Reading a nanobody's grip on BioC, one substitution at a time

The target is BioC, the pimeloyl-CoA biosynthesis protein from Gemmobacter, possibly shown here as just one domain. BioC proteins are methyltransferases that act early in the making of biotin. The binder is a nanobody, a single small antibody domain that meets its target mostly through three loops, CDR1, CDR2 and CDR3. Nothing here has been measured: the structures come from computation, and so does every verdict on binding.

Target sequence: MTSTAPACARMVATETNTLLAATFDPAGARRLLDVGCGYGETTAHLAGIGFDVLGIDPSPAAISQARLRHPGLRFAVASAEDLPDDLGRFDGALCVNALHHVAPQAMQPALRRVLARLDPPAPLLVIEPLPEGSFFHAMLPVEDETHIRDLAARAIAGLVDDGDARLVDLLRWDRISLFSGLDAFLDRLVAVDPDRAATLDRNRPAIEAAWSRHAQPTEHGFRLVQPIVGWHLAPPG

Starting nanobody: DVQLQASGGGSVQAGGSLRLSCVASQNISTFDVLGWYRQVPGSQRERVALILGDYIQLAGSVEGRFTISRDNAKNSIYLQMNNLKPEDSAVYYCRATDRNRYWGQGTQVTVSS

Here is the predicted structure of the unmutated complex.
């Protein structure tokens, strides 16, 4: 059997924040929409380098935390599929690690609504983890995201195939994470999604086994790798 | 005007193979998406396979059996269909997408028991 490499985006040596700046600066983008901003870390990064960023997330708890962590930055409780009409238009948008949390049937409509707020050639950058790598496999007994990550990729591809977005570029890179140990890893996972906390007690032996199998000890902690894909989209017109 | 010329259909027994070809009238590297759809009479066309850049997506029902590829030098898109089943019988259409959506004419695939 011939091992067919998975269809992949062009591989780059980068990190998410560097890619965000590299995408929006050349486009002349100034006013950005951060979709699924969570606790506002990406919003704050972009604001700190000079962009005018509005972060939105459907979780009131996440927005409350974002406001506490980043006073003076703009956040709103909203979802992409239900954007308030008075938000106006944006020079660019980003959806970082957020699309796979949207209900499958709402993924394409949400992206269409975001694209409708952009003037061509304003970038929309959708960044999603692949169902691969040691981070993904260590996380699997905590939450198996194989199917939902595949559905997110299919939704983006379908949007482009329907002609509702242009595909400007498709990039791939590895996110490297270092943890002091399993507890630090699990804390990170629960911080992202508190509902994961219930699984930790229920699946502890499988979680410990996956960690031991996949977390690579180094002199600086335990290394985990998450392959990431970036879909650089633009409105069709 | 973009023209897509599909060929390679035919009749085959279950377990057999066919290779569909589609030649475009222009440089296929200019499209955002290249792909194949299929249609059974009385049903809507369904996606079978897409190429977006180097990303390939296959319908779940054909994963492991079908392969989509392209040859930019020949302006061609291919669908290699292995281990064919009677439920794969359909008219197959090649497709390209940029700002517009373009279809080839269909080519019939018939898989008999």

Residues are numbered sequentially along each chain, so the nanobody numbers don't follow an antibody scheme.

The site on BioC combines helix, strand and loop. It has a greasy side, with Ala153, Ala157, Val160, Leu167, Leu170 and Trp231, and a charged side, with the acids Asp161 and Asp162 and the bases Arg154, Arg166 and Arg172. In the starting model, the nanobody's Asp32 pairs with the target's Arg166, while its Arg47 and Arg95 reach the target's acids. Leu52 and Tyr55, both in CDR2, cover greasy ground. Each mutant below is compared with the template, meaning the best design so far.

Had the designers chosen tyrosine in place of Arg95, would the binder have held onto the target more firmly? Arg95 sits in CDR3, where its side chain forms a salt bridge with the target's Asp161, hydrogen-bonds to that residue's backbone and packs against it. No: the mutant is predicted to hold far less firmly, and the template stays as it was. The model gives no trustworthy placement for the new tyrosine, so its contacts can't be read. A likely reason is charge, since tyrosine has no positive charge to offer Asp161.

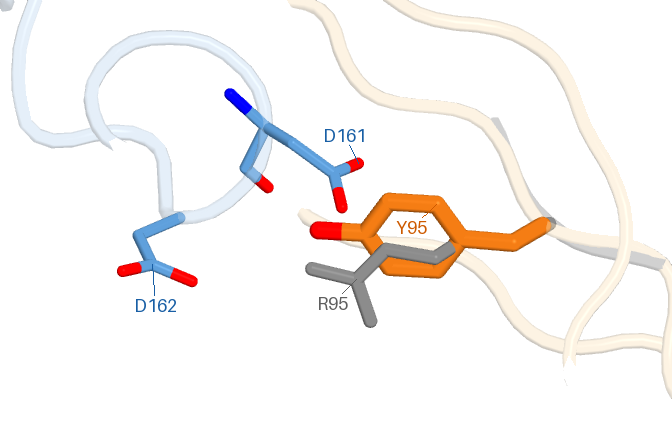
Close-up of tyrosine in place of Arg95, laid onto the earlier design's pose, with the old side chain in gray, the new one in orange and the target's Asp161 and Asp162 in blue. The close-ups each come from a single predicted structure, whose polar contacts are dashed; the text follows the consensus of the predictions, so the two can differ.

Is a double mutant, with tyrosine in place of Leu58 and lysine in place of Arg101, worse at binding than the template? Leu58, in CDR2, hydrogen-bonds to the target's Arg154 through its own backbone. Arg101, in CDR3, packs against Asp162. No, it's predicted to be better, and both substitutions carry forward. Tyr58 keeps the backbone hydrogen bond. Lys101 still packs against Asp162 and adds a hydrogen bond from its side chain to that residue's backbone, while the nanobody's Tyr55 gains contact with Ala157. The extra hydrogen bond may help, but the two substitutions arrive together, so neither can claim the gain.

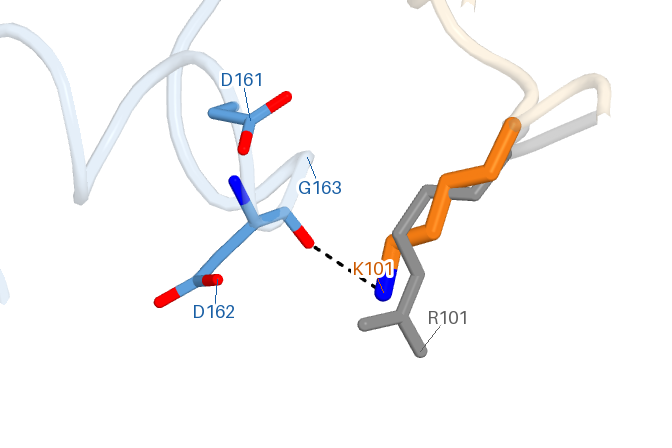
Close-up of lysine in place of Arg101, with the target's Asp161, Asp162 and Gly163.

What's the verdict on phenylalanine in place of Tyr55? This CDR2 tyrosine packs against Ala153, Ala157 and Trp231 of the target, and the substitution removes only its hydroxyl group. Unfavourable, with much weaker binding predicted, so the template keeps its tyrosine. No reliable pose emerges for the mutant. Phenylalanine is just as aromatic and nearly the same size, and the template shows no hydrogen bond from the hydroxyl to the target, so the contacts don't explain the size of this loss.

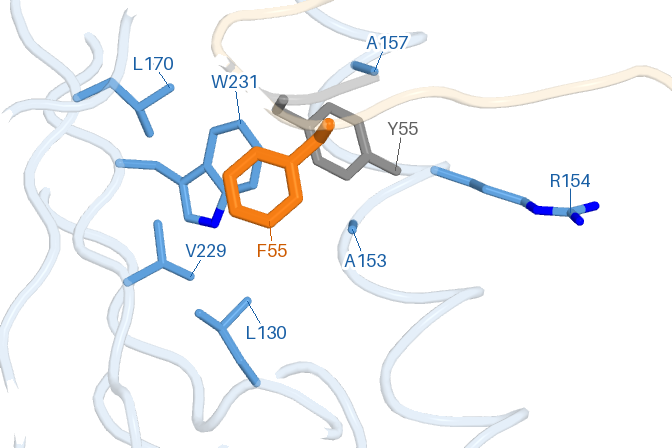
Close-up of phenylalanine in place of Tyr55, with target residues including Ala153, Ala157, Leu170 and Trp231.

Does glutamate in place of Tyr58 weaken the interaction between the binder and the target? Tyr58 is one of the newly adopted residues, and its listed contact is the backbone hydrogen bond to Arg154. Yes, the interaction is predicted to weaken greatly, and Tyr58 stays. The mutant's placement is too uncertain to show what glutamate would touch. On charge alone, an acid near Arg154 might look attractive, so this result has no clear explanation in the contacts.

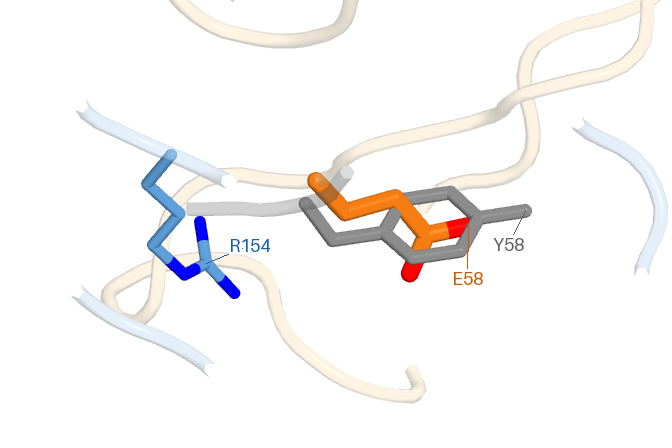
Close-up of glutamate in place of Tyr58, with the target's Arg154.

Is methionine in place of Val33 likely to make the binder stickier toward the target? Val33 is a compact CDR1 residue that packs against Val160 and Asp161. No, it's likely to be far less sticky, and the template is unchanged. Once again the model can't place the new side chain with confidence. Both residues are nonpolar, so size is the plainer suspect: methionine is longer, and may not fit where valine does.

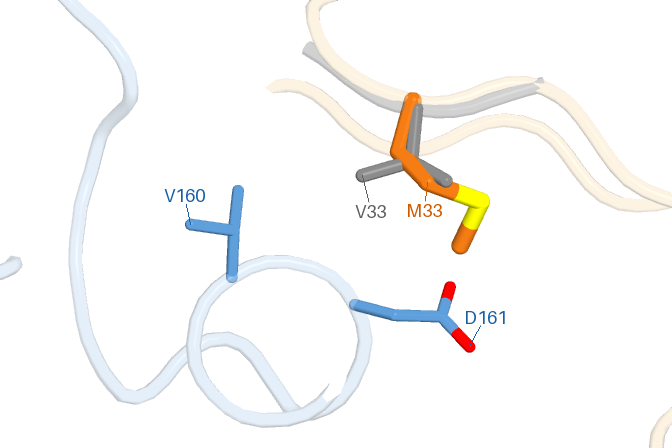
Close-up of methionine in place of Val33, laid onto the earlier design's pose, with the target's Val160 and Asp161.

Had phenylalanine been chosen in place of Asp32, would the nanobody have gripped BioC more firmly? Asp32, also in CDR1, does several jobs. It forms a salt bridge with Arg166, its side chain hydrogen-bonds to the backbone of Leu167, and it packs against Val160, Arg166 and Leu167. No, the grip is predicted to be far less firm, and Asp32 stays. The mutant yields no dependable pose. The probable cost is electrostatic, because phenylalanine has no negative charge with which to answer Arg166.

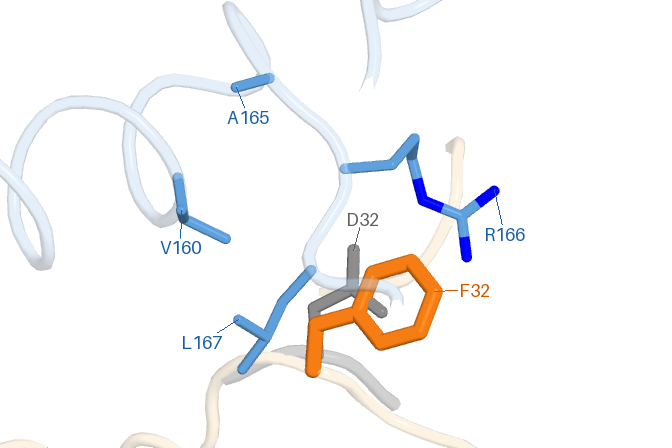
Close-up of phenylalanine in place of Asp32, laid onto the earlier design's pose, with the target's Val160, Ala165, Arg166 and Leu167.

Is the mutant with arginine in place of Gly53 worse at binding than the template? Gly53 lies in CDR2 and makes no lasting contact with the target. No, it's predicted to be far better, and it becomes the new template. Arg53's side chain hydrogen-bonds to the backbone of Leu167 and Val168, and packs against Leu167 and Leu170. Elsewhere, the nanobody's Arg99 now packs against Arg166, while Asp54 gives up a contact with Ala9. The likely reason is simple: glycine has no side chain to reach with, whereas arginine has a long one that can both pack and hydrogen-bond.

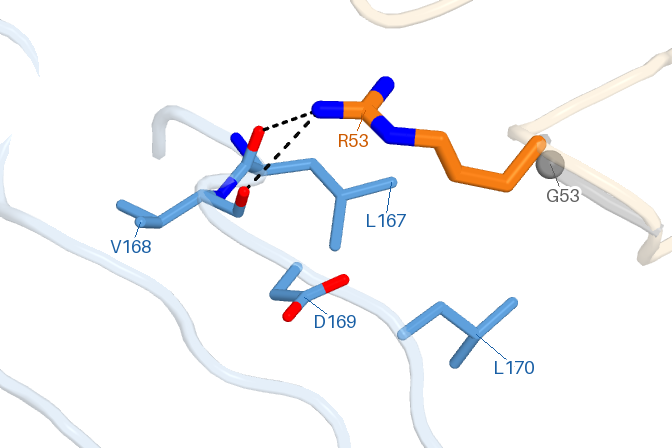
Close-up of arginine in place of Gly53, with the target's Leu167, Val168, Asp169 and Leu170.

What's the verdict on leucine in place of Arg53? The question is whether a purely greasy side chain can do the work of the arginine just described, with its two backbone hydrogen bonds and its packing on Leu167 and Leu170. Unfavourable, with weaker binding predicted, so Arg53 remains. Leu53 still packs against Leu167 and Leu170, and touches Asp169 as well, but the hydrogen bonds are gone. Leucine's side chain can't form them, which probably accounts for the loss.

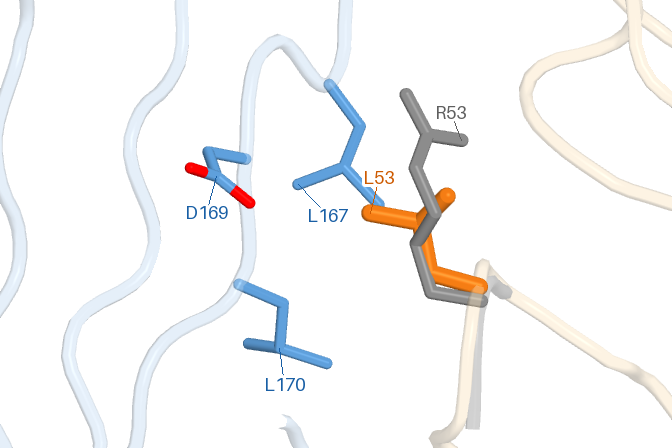
Close-up of leucine in place of Arg53, with the old binder laid onto the new pose and the target's Leu167, Asp169 and Leu170.

Does isoleucine in place of Thr30 weaken the interaction? Thr30 is a CDR1 residue with no steady contact to the target. No, the interaction is predicted to be essentially unaffected, and the template isn't replaced. Ile30 makes only a glancing contact with Arg166, while Arg99 loses its packing against that same residue. A greasy side chain with so little to cover probably has little to contribute.

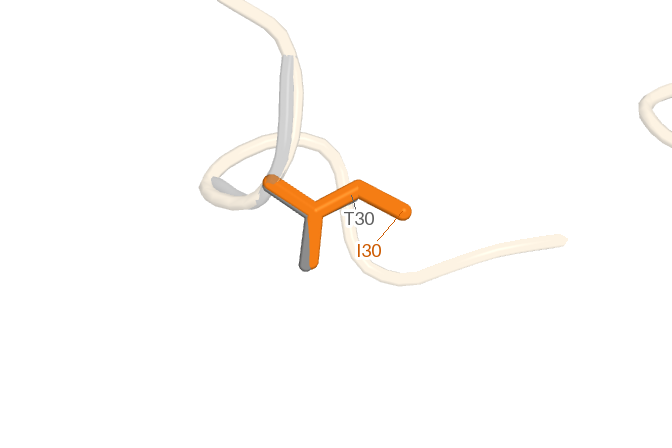
Close-up of isoleucine in place of Thr30; no target residue is close enough to be drawn.

Is phenylalanine in place of Leu52 likely to make the nanobody stickier toward BioC? Leu52, in CDR2, packs against Ala157, Val160 and Leu167, a wholly greasy patch. No, it's likely to be far less sticky, so the leucine stays. The modelled position of Phe52 can't be trusted. Since phenylalanine is greasy too, the trouble may be its larger, rigid ring, which could be too bulky for this spot.

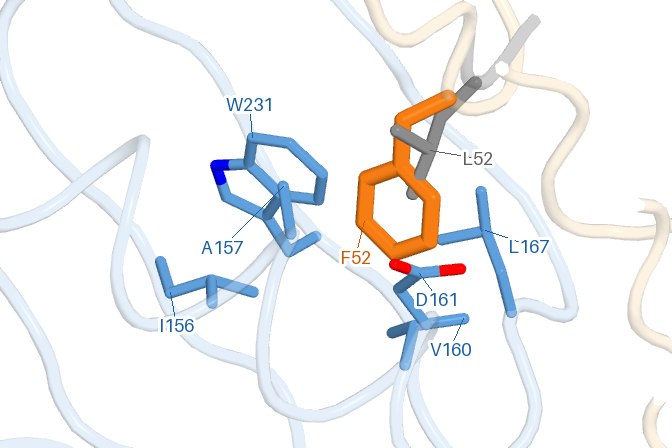
Close-up of phenylalanine in place of Leu52, laid onto the earlier design's pose, with target residues including Ala157, Val160, Leu167 and Trp231.

Had the designers chosen asparagine in place of Val33 together with methionine in place of Asp98, would the binder have held on more firmly? In the template, Val33 packs against Val160 and Asp161, and Asp98, in CDR3, only brushes Arg166. No, it's predicted to hold far less firmly, and neither substitution is kept. Asn33 hydrogen-bonds to Asp161 but no longer packs on Val160, and Met98 finds no lasting contact. Arg53 gains a salt bridge with Asp169, yet Asp32 loses its salt bridge with Arg166 along with its packing on Arg166 and Val160. Losing that charge pair is a plausible cause, though the pair of substitutions can't be untangled.

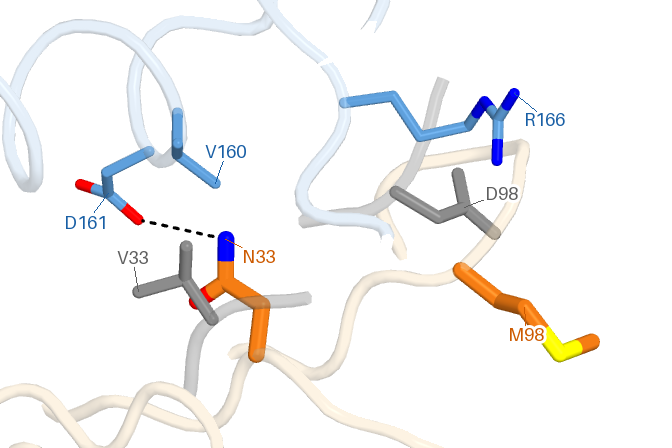
Close-up of asparagine in place of Val33 and methionine in place of Asp98, with the target's Val160, Asp161 and Arg166.

Is the mutant with phenylalanine in place of Arg99 worse than the template? Arg99, in CDR3, is in a mixed position: it packs against Arg166 and its side chain hydrogen-bonds to the backbone of Pro236, but it also sets one positive charge close to another. No, the two are predicted to be comparable, and the template stands. Phe99 keeps the packing on Arg166 and loses the hydrogen bond. Relief from the like charge may roughly balance that loss.

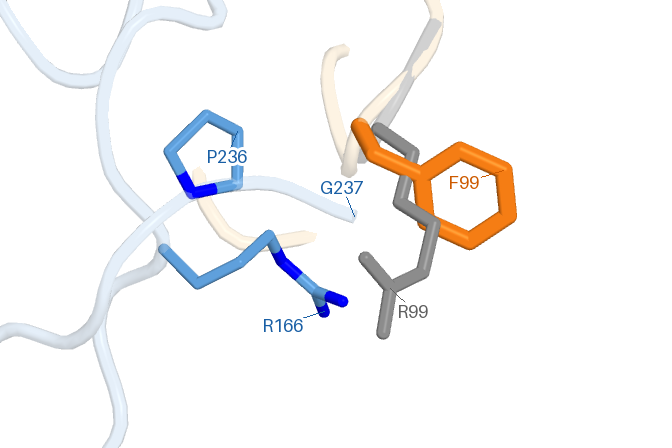
Close-up of phenylalanine in place of Arg99, with the target's Arg166, Pro236 and Gly237.

What's the verdict on glycine in place of Arg99? This removes the same side chain, with its packing, its hydrogen bond and its awkward charge, and puts nothing in its place. Favourable: binding is predicted to improve, and Gly99 joins the template. The glycine itself makes only light contact with Gly163 and Arg166, but its neighbour Asp98 now hydrogen-bonds to Arg166 through its backbone. Phenylalanine also removes the charge without any gain, so small size may be what matters here.

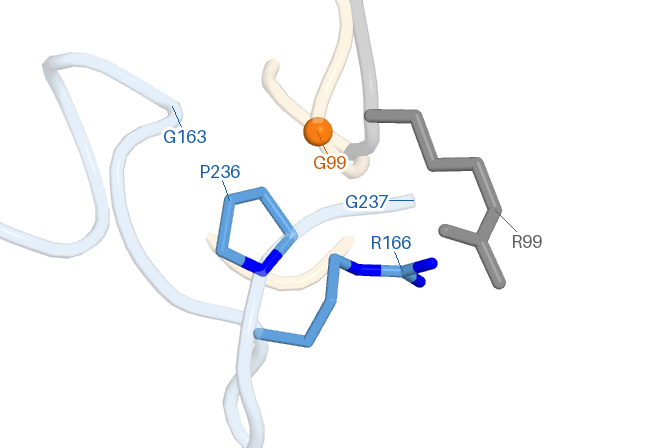
Close-up of glycine in place of Arg99, with the target's Gly163, Arg166, Pro236 and Gly237.

Does asparagine in place of Leu52 weaken the interaction between the binder and the target? The leucine still covers Ala157, Val160 and Leu167, and asparagine is of similar size but polar. Yes, it's predicted to weaken the interaction severely, and Leu52 stays. No convincing pose is available for the mutant. A polar side chain facing a greasy patch is a likely mismatch.

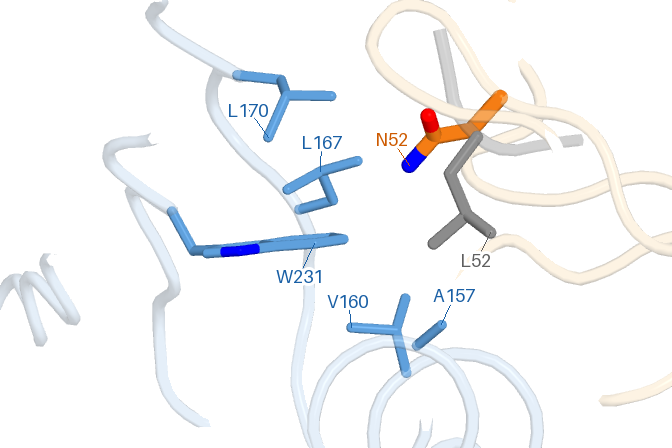
Close-up of asparagine in place of Leu52, laid onto the earlier design's pose, with the target's Ala157, Val160, Leu167, Leu170 and Trp231.

Is aspartate in place of Thr30 likely to make the binder stickier? As before, Thr30 has no steady contact with the target. No, stickiness is likely unchanged, and the template keeps its threonine. Asp30 makes no lasting contact either, so its added charge probably has nothing close enough to act on.

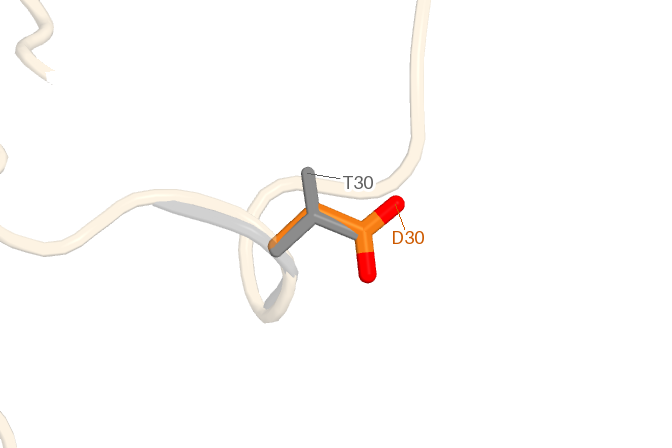
Close-up of aspartate in place of Thr30, with the old binder laid onto the new pose; no target residue is close enough to be drawn.

The best design overall is therefore the template carrying Arg53, Tyr58, Gly99 and Lys101. It is predicted to bind far better than the starting nanobody, through an interface modelled with confidence.

Final nanobody: DVQLQASGGGSVQAGGSLRLSCVASQNISTFDVLGWYRQVPGSQRERVALILRDYIQYAGSVEGRFTISRDNAKNSIYLQMNNLKPEDSAVYYCRATDGNKYWGQGTQVTVSS

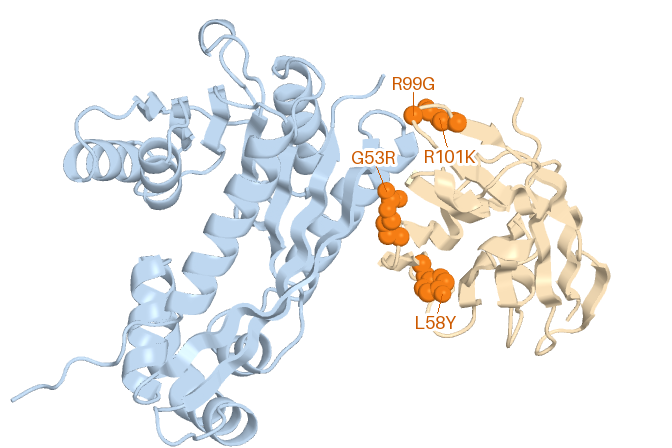
The whole final complex, with the target in pale blue, the binder in pale orange, and the side chains that differ from the start as orange spheres.

What does this target want from a binder? The predictions favor matching its charges first. Asp32 answers Arg166 and Arg95 answers Asp161, and an uncharged aromatic at either position is expected to be costly. Arg47 also pairs with Asp161 and Asp162, though no substitution tests it.

On the greasy side, the predictions favor leucine at position 52, with both a bulkier ring and a polar side chain faring badly. Position 33 seems to suit compact, nonpolar valine: methionine does poorly, and so does asparagine, though only alongside a second change. Tyrosine is favored at 55, even over its close relative phenylalanine, for reasons the contacts leave open.

Position 53 rewards a long side chain that can pack and hydrogen-bond, as arginine does; leucine only packs, and is predicted to do less well. Position 99 favors glycine over arginine or phenylalanine, so filling space there is not a goal in itself. At 58, tyrosine is strongly preferred to glutamate, but its advantage over leucine is unproven because it arrived together with Lys101. Position 30, far from any steady contact, appears to tolerate threonine, isoleucine or aspartate alike, and is a poor place to look for gains with substitutions like these.